User: The target is an HTH araC/xylS-type domain-containing protein from Bacillota, and the binder is a 71-residue minibinder.

Target sequence: MAQEVLFKYSEKVSQTKNKCYSKTIIFCKNYIYSHLYEDLNREAIAKAVNLNPSYLSVLFKKEVGISMSEYIQQTKINESINLLTFTNTSIHQICSLLNFTDQSYFTKIFRKFTGTTPKDYRERYHL

Starting design: MSFEKELKKIKFKNKKEIKVFVLVQKSARKKNKKERKKAVKIFLKRVKKYKSLSKKNKKELEKLFKKFLKE

Structure prediction before any mutation:
């Protein structure tokens, strides 16, 4: 299973098992997912659900269990795994596509969520 | 009509998605037929879980990749 590391990490984050999220949080998660390759803006998300940005941040963390910023990072890392697995896109280009400020930071975040580097991940799991 | 041209007919919300799907097809084209089919099948299984795509767009994308496999 090429994605076992990702599964395990995602499982930890969603250990609130069978929790029904509010309509607001469902909308936020879908918005993040739909706009992953754009510059995500917490203010745009808050405006779309007609909430104060600070209040939305508190609500998101309360219901999801992690900050919106960390959720965005996790979601970007999940997508980078698709690019590493299914494409020949360079690590540099993956970083650019997902709007990480630099490759060093991308590697740090990738290791945080997967336990390995993007390069080593590709070597093991590239199809 | 090329894979990319057909892909652009699908009304995706995020233009970077078009680039990603083209990159997947290009990588798959470099594989032999057996490995290409395996890689595309695994990718389409992952796409079913994409919340960023409508059911219509998922179905159109799947049709396009299946057409690619028949070439």
């Amino acid at each position: 299973m090429a994605q076992e590391v990702l599964f395990k990490y995602s499982e930890k984050v969603s250990q609130t098992k069978n929790k029904c999220y509010s309509k607001t949080i469902i909308f936020c998660k879908n918005y993040i997912y739909s706009h992953l390759y754009e510059d995500l803006n917490r203010e745009a998300i808050a405006k779309a659900v007609n909430l104060n940005p600070s209040y939305l941040s508190v609500l998101f963390k309360k219901e999801v269990g992690i900050s919106m910023s960390e959720y965005i990072q996790q979601t970007k890392i999940n997508e980078s795994i698709n690019l590493l697995t299914f494409t020949n896109t360079s690590i540099h280009q993956i970083c650019s596509l997902l709007n990480f400020t630099d490759q060093s930071y991308f590697t740090k975040i990738f290791r945080k969520f997967t336990g390995t580097t993007p390069k080593d991940y590709r070597e093991r799991y590239h199809l | 009509m090329s894979f990319e041209k057909e892909l652009k007919k699908i009304k995706f919300k995020n233009k970077k998605e078009i680039k990603v799907f083209v990159l997947v097809q290009k990588s798959a084209r470099k594989k032999n037929k057996k490995e290409r089919k395996k890689a595309v099948k695994i990718f389409l299984k992952r796409v079913k879980k994409y919340k960023s795509l409508s059911k219509k767009n998922k179905k159109e994308l799947e049709k396009l990749f299946k057409k690619f496999l028949k070439e």

How does the binder sit?

Reply: Its second helix runs along target Tyr37, Leu83, Phe86, Thr87, Thr89 and Leu97. Its third meets target Asn82 and Phe86, and its fourth rests on target Tyr33 and Ser34. All structures and binding effects here are computed, not measured. Mutations name binder residues, and the residues they touch belong to the target.

User: The first design combines p.Lys16Leu, p.Leu23Thr and p.Ile42Phe. Lys16 packs on Tyr37 and hydrogen-bonds to the backbones of Tyr37 and Leu97. Leu23 touches Thr87 and Thr89, and Ile42 touches Phe86 and Leu127. Stronger or weaker candidate?

Reply: Weaker, by prediction, with no reliable placement on the target. Leucine cannot supply lysine's side-chain hydrogen bonds, but any of the mutations could be responsible.

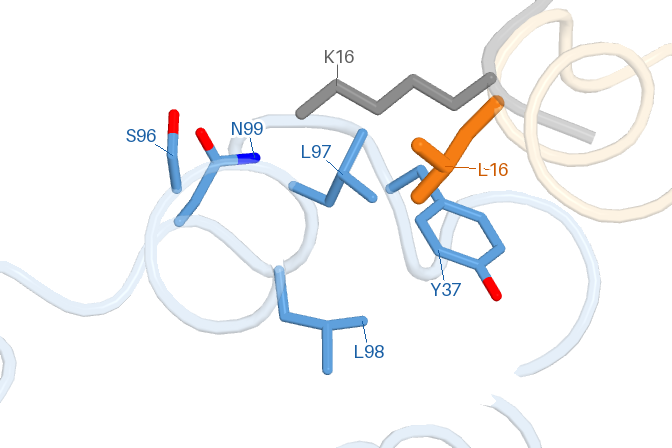
Mutation p.Lys16Leu overlaid on the earlier pose near Tyr37 and Leu97, with the old side chain gray, the new one orange and target residues blue. Here and below, any dashes link polar atoms that lie close in one sampled model; some don't hold up in repeat predictions, and the text doesn't count them.

User: Would p.Ile42Glu alone, at that contact with Phe86 and Leu127, likely compromise the hold?

Reply: Yes, it likely would, and the binding position becomes uncertain. A charge beside nonpolar side chains may be costly in this setting.

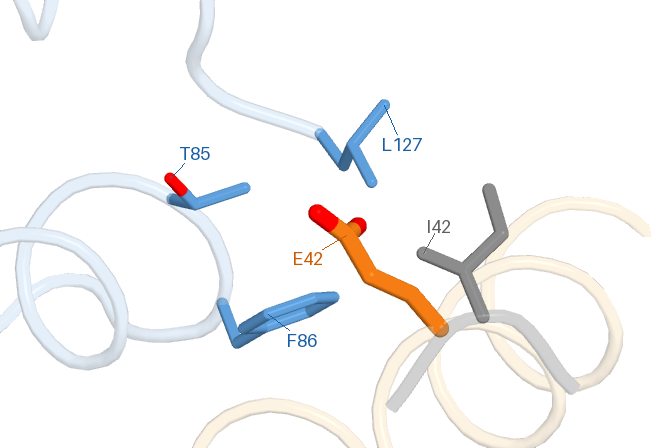
Mutation p.Ile42Glu overlaid on the earlier pose beside target Phe86 and Leu127.

User: Next come p.Leu23Ser, p.Arg46Thr and p.Tyr50Met. Leu23 meets Thr87 and Thr89. Arg46 and Tyr50 both hydrogen-bond to Asn82, and lie against Phe86 and Tyr33 respectively. Is binding diminished?

Reply: Yes, predicted binding falls, and no dependable pose emerges. Shorter side chains and the loss of bonds to Asn82 could both contribute.

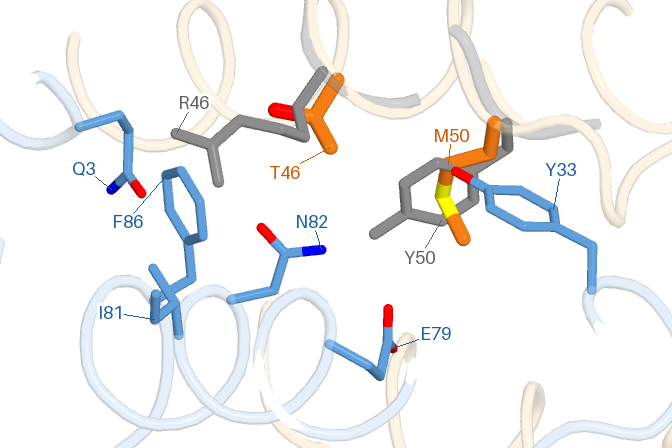
Mutations p.Arg46Thr and p.Tyr50Met overlaid on the earlier pose near target Tyr33, Asn82 and Phe86.

User: Asn14 touches Tyr37, and Phe43 touches Phe86. Is p.Asn14Phe with p.Phe43Leu beneficial, detrimental or neutral?

Reply: Neutral in the prediction, so neither is kept. The binder shifts: Phe14 meets Glu38, Leu43 has no lasting contact, and binder Lys38 reaches Phe86. Lys16 moves its backbone bonding to target Ser96. Gains may offset losses.

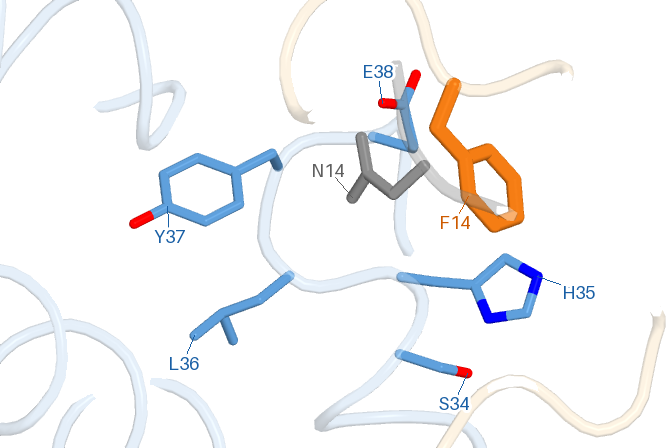
Mutation p.Asn14Phe near target Tyr37 and Glu38.

User: Ser27 rests on Thr87. Claim: p.Ser27Tyr makes a better binder. Agree?

Reply: Disagree; it is predicted to be about equal and is set aside. The ring spreads over Phe86, Thr87, Asn88, His126 and Leu127, with a hydrogen bond to His126. However, binder Lys16 loses its bond to Leu97 and Arg46 its packing on Asn82, perhaps cancelling the gain.

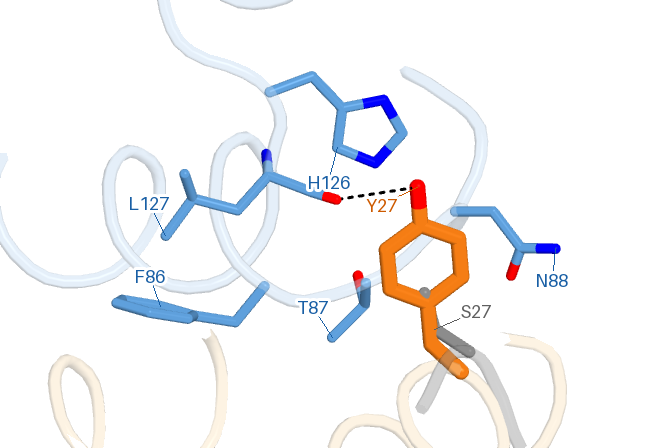
Mutation p.Ser27Tyr among target Phe86, Thr87, Asn88, His126 and Leu127.

User: Ser52 lies against Tyr33 and Ser34. Is p.Ser52Asp a stronger or weaker candidate?

Reply: Weaker, the prediction suggests, without a convincing pose. A carboxylate may be hard to accommodate against the aromatic ring.

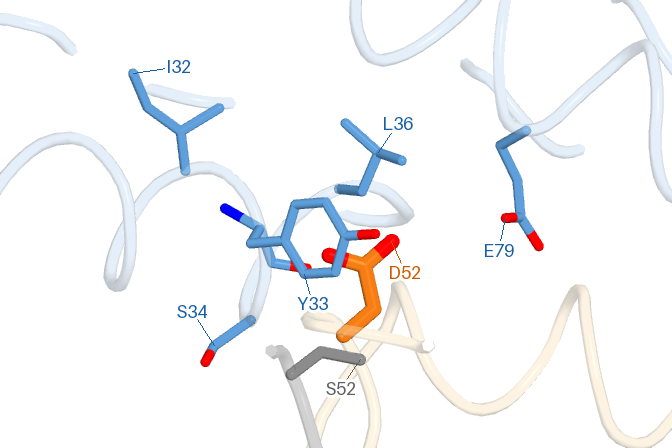
Mutation p.Ser52Asp overlaid on the earlier pose near target Tyr33 and Ser34.

User: Lys31 touches Leu127 and hydrogen-bonds to its backbone. Would p.Lys31Leu compromise the hold?

Reply: Probably so, and the modelled placement is unreliable. Leu127 ends the target chain, where a positively charged hydrogen-bond donor plausibly fits better than a hydrocarbon.

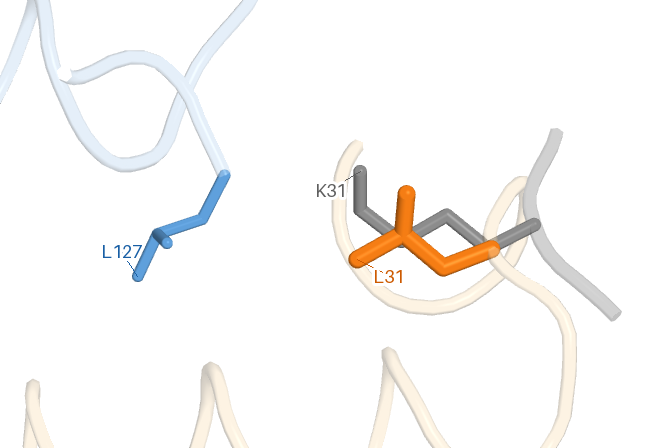
Mutation p.Lys31Leu beside target Leu127.

User: What about p.Lys16Leu with p.Lys31Gln? These lysines bond to the backbone at Tyr37 and Leu97, and at Leu127, respectively. Is binding diminished?

Reply: Yes, it is expected to be, with the pose in doubt. Glutamine can still donate hydrogen bonds, so charge or reach may matter, though the leucine could also explain the result.

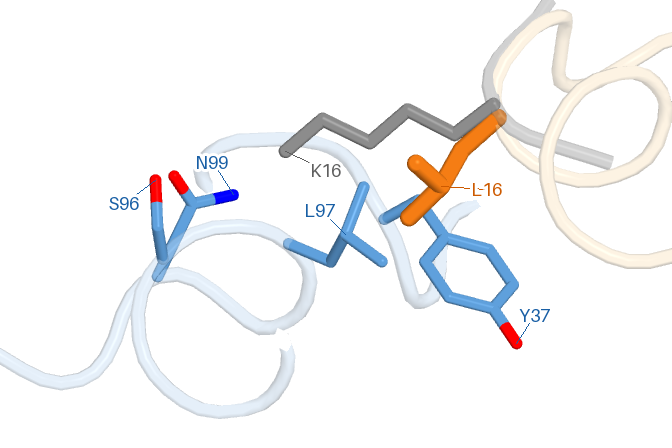
Mutation p.Lys16Leu overlaid on the earlier pose near target Tyr37, Ser96, Leu97 and Asn99.

User: Leu23 sits on Thr87 and Thr89. Which label suits p.Leu23Tyr?

Reply: Detrimental, as computed, and no trustworthy arrangement appears. The long, rigid ring may fit these threonines less well than leucine does.

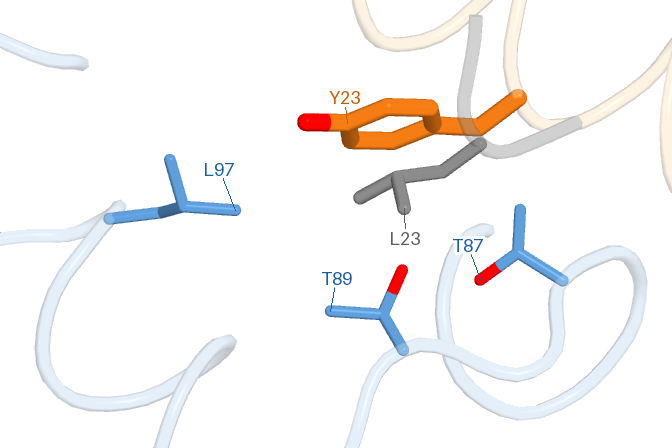
Mutation p.Leu23Tyr near target Thr87, Thr89 and Leu97.

User: Lys11, in a loop, has no lasting target contact. Claim: p.Lys11Gly binds better. Agree?

Reply: Agree, it is predicted to, and it becomes the working design. Gly11 makes no steady contact either, while binder Arg46 trades packing on Asn82 for a hydrogen bond to Thr85. Glycine may relax the loop, but the contacts offer no clear explanation.

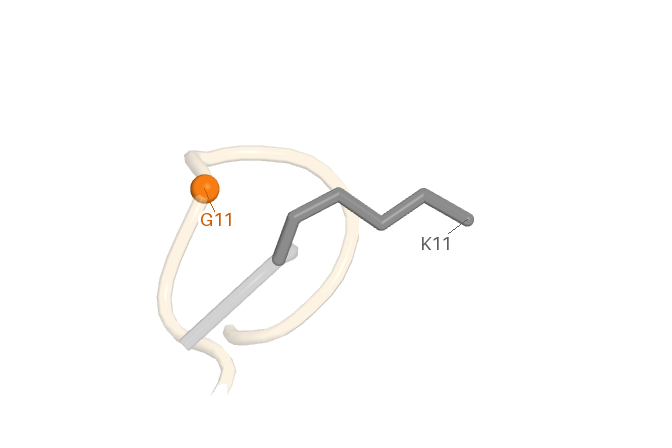
Mutation p.Lys11Gly, with no target residue near enough to draw.

User: Now add p.Glu17Gln and p.Ile42Glu. Glu17 touches Tyr37, and Ile42 touches Phe86 and Leu127. Stronger or weaker?

Reply: Stronger in the prediction, and both carry forward. Each keeps its partners, while Arg46 loses the Thr85 bond. Glu42 fared worse without Gly11 and Gln17, so its effect may depend on context, or Gln17 may outweigh its cost.

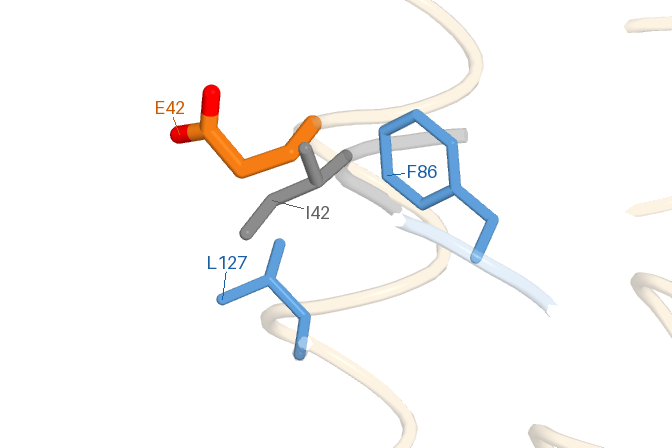
Mutation p.Ile42Glu beside target Phe86 and Leu127.

User: In the working design, Leu23 touches Thr87, Lys31 bonds to Leu127, and Ser52 touches Tyr33. Would p.Leu23Phe, p.Lys31Ala and p.Ser52Thr together compromise the hold?

Reply: Yes, severely by prediction, leaving no credible pose. A ring at 23 and the loss of Lys31 echo earlier setbacks, but this design cannot separate the causes.

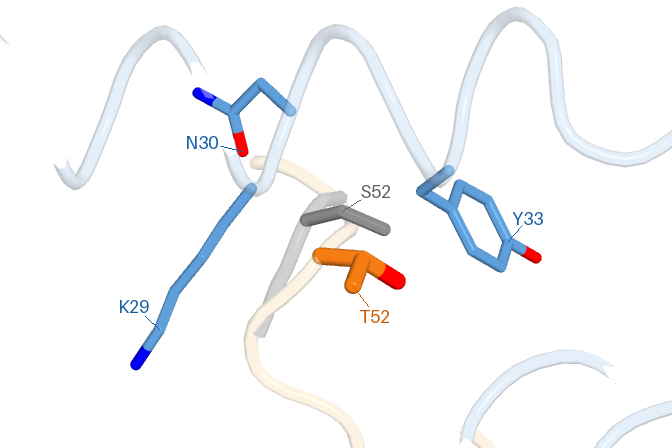
Mutation p.Ser52Thr overlaid on the earlier pose near target Lys29, Asn30 and Tyr33.

User: Ser27 now hydrogen-bonds to the Phe86 backbone. Is binding diminished with p.Ser27Leu?

Reply: Yes, predicted binding drops sharply, and the placement is uncertain. Tyrosine was tolerated earlier, so size alone is an unlikely cause. Leucine's branched, nonpolar shape may sit badly against the target backbone.

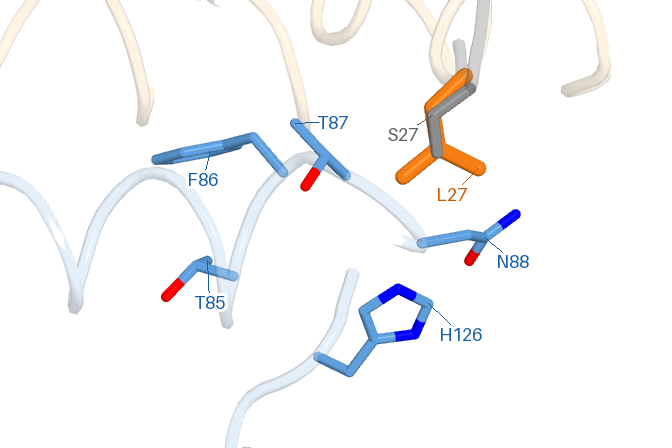
Mutation p.Ser27Leu near target Phe86, Thr87 and Asn88.

User: Lys13 and Lys49 have no steady partners, and Ser52 touches Tyr33. How would you label p.Lys13Arg, p.Lys49Val and p.Ser52Thr together?

Reply: Strongly beneficial, as modelled, and all join the working design. Arg13 stays free, Val49 meets Ser34, and Thr52 covers Asn30, Tyr33 and Ser34. Binder Lys48 gains Tyr33 and Leu36, while Leu23, Val24 and Glu42 give up some packing. The fourth helix probably seats better, though no single mutation can take the credit.

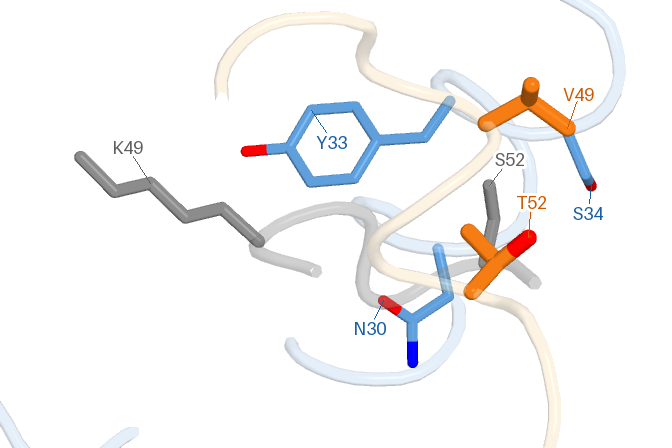
Mutations p.Ser52Thr and p.Lys49Val by target Asn30, Tyr33 and Ser34, with the old binder overlaid on the new pose.

User: Val47 only grazes Glu79 and Asn82. Claim: p.Val47Ala binds better. Agree?

Reply: Agree, as a prediction, and it is kept. Ala47 also just brushes them, but binder Phe43 gains Leu83 and takes over from Arg46 in bonding to Asn82 through its backbone. Ser27 switches its bond to the Asn88 backbone, and Lys16 leaves Tyr37. The smaller side chain may let its neighbours settle.

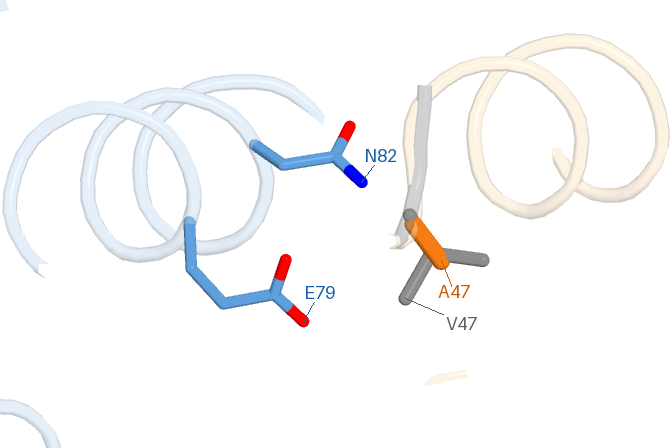
Mutation p.Val47Ala near target Glu79 and Asn82.

User: Besides that backbone bond, Phe43 packs on Asn82, Leu83 and Phe86. Is p.Phe43Tyr stronger or weaker?

Reply: Neither; it is predicted to be equivalent, so Phe43 stays. Tyrosine keeps Asn82 and Phe86 but loses Leu83, and the backbone bond returns to binder Arg46. The ring seems to do the work, with no net benefit from a hydroxyl.

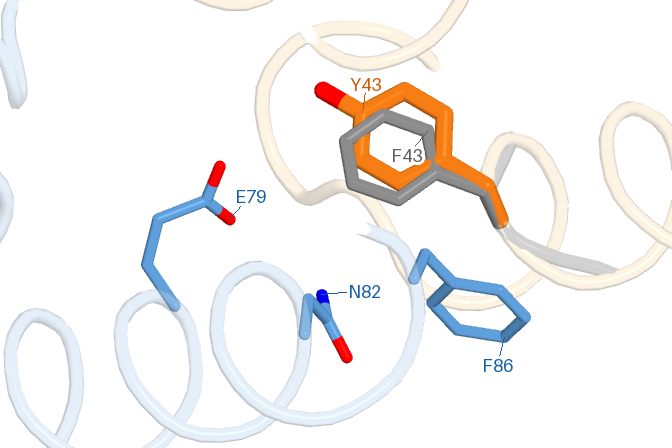
Mutation p.Phe43Tyr by target Glu79, Asn82 and Phe86, with the old binder overlaid on the new pose.

User: Ser27 touches Thr87 and bonds to the Asn88 backbone. Would p.Ser27Ala compromise the hold?

Reply: Unlikely; the predicted hold is about the same, and serine is retained. Alanine still touches Thr87, while binder Thr52 loses Asn30. The hydrogen bond appears dispensable, which points to shape as leucine's problem here.

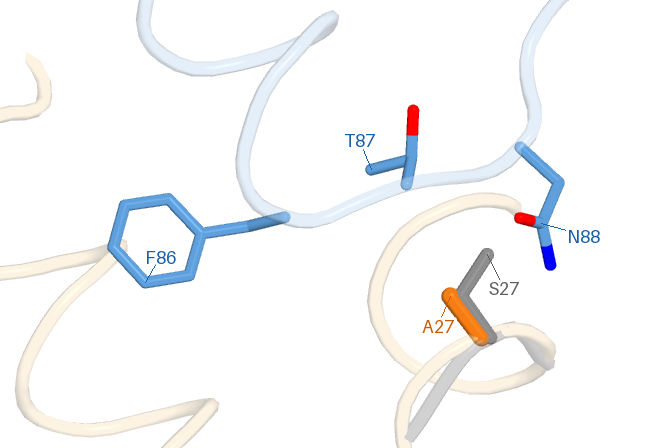
Mutation p.Ser27Ala near target Phe86, Thr87 and Asn88.

User: Gln17 touches Tyr37, Val20 touches Tyr37 and Leu97, and Val24 skims Thr87. Is binding diminished with p.Gln17Leu, p.Val20Leu and p.Val24Ala?

Reply: Yes, greatly in the prediction. Leu17 hardly reaches Tyr37, Leu20 keeps Tyr37 but trades Leu97 for Leu83, and Ala24 still skims Thr87. Binder Asn14 loses Glu38 and Thr52 loses Asn30, although Phe43 and Val49 gain partners. The second helix may fit less well, but these shifts do not fully explain so large a drop.

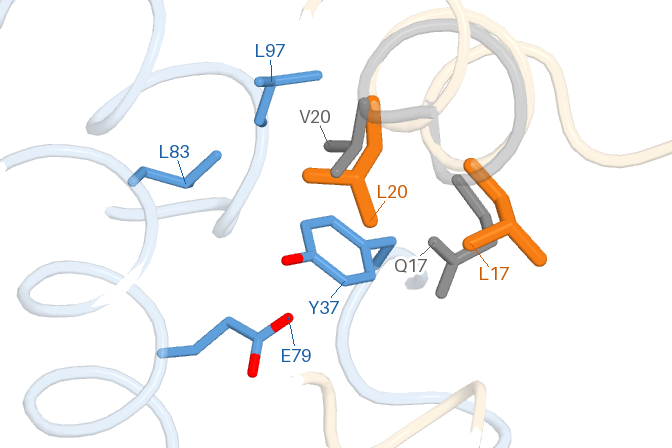
Mutations p.Val20Leu and p.Gln17Leu near target Tyr37, Leu83 and Leu97.

User: Phe43 lies on Asn82, Leu83 and Phe86, and Thr52 on Asn30, Tyr33 and Ser34. Which label fits p.Phe43Gln with p.Thr52Phe?

Reply: Detrimental, by prediction. Gln43 hydrogen-bonds to Asn82 but loses the ring's packing, and Phe52 keeps only Ser34. Binder Asn14 and Lys16 regain Tyr37, apparently without making up the difference. Either mutation could be the cause.

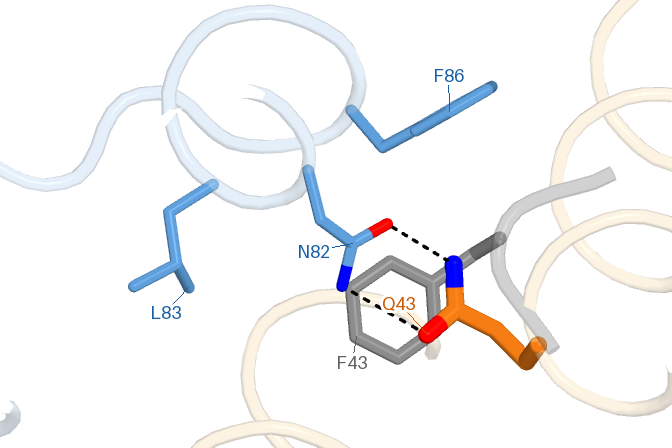
Mutation p.Phe43Gln near target Asn82, Leu83 and Phe86.

User: Which design comes out best overall?

Reply: The working design carrying p.Lys11Gly, p.Lys13Arg, p.Glu17Gln, p.Ile42Glu, p.Val47Ala, p.Lys49Val and p.Ser52Thr. It is predicted to bind far better than the start, with a confidently modelled interface.

Final sequence: MSFEKELKKIGFRNKKQIKVFVLVQKSARKKNKKERKKAVKEFLKRAKVYKTLSKKNKKELEKLFKKFLKE

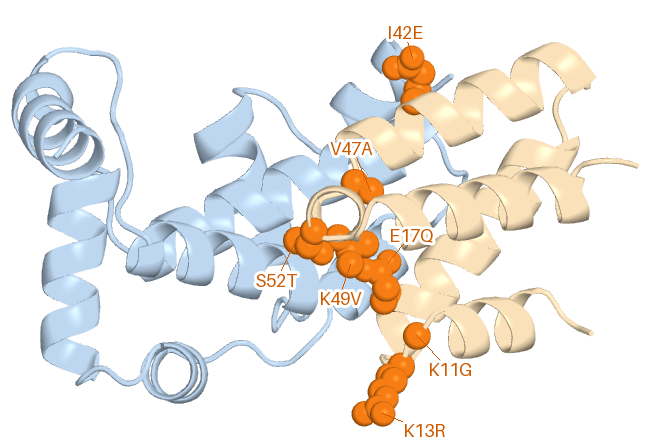
The whole final complex, with the target pale blue, the binder pale orange and side chains that differ from the start as orange spheres.

User: What does this target want from a binder?

Reply: The predictions favor an aromatic ring at binder position 43 against target Asn82, Leu83 and Phe86, with Glu42 and Arg46 also lying on Phe86. Leucine at 43 was tolerated only in a shifted pose, alongside Phe14. In the fourth helix, they favor a small, uncharged residue such as Thr52 on target Asn30, Tyr33 and Ser34, while binder Lys48 spans Tyr33, Leu36 and Thr75.

Along the second helix, they favor Gln17 and compact Val20 on target Tyr37, and Leu23 on Thr89. Long, positive donors suit both ends: binder Lys16 bonds to target Asn99 and the Ser96 backbone, and Lys31 to the Leu127 backbone. Serine or alanine suffices at 27. Small residues also help at 11 and 47, despite little or no direct contact.

They disfavor replacing Leu23 or Lys31, and putting leucine at 27 or aspartate at 52. Leucine at 16, 17 or 20, glutamine at 43 and phenylalanine at 52 are also suspect, though each appears only with other mutations. Extra contacts alone, as Tyr27 shows, need not improve predicted binding.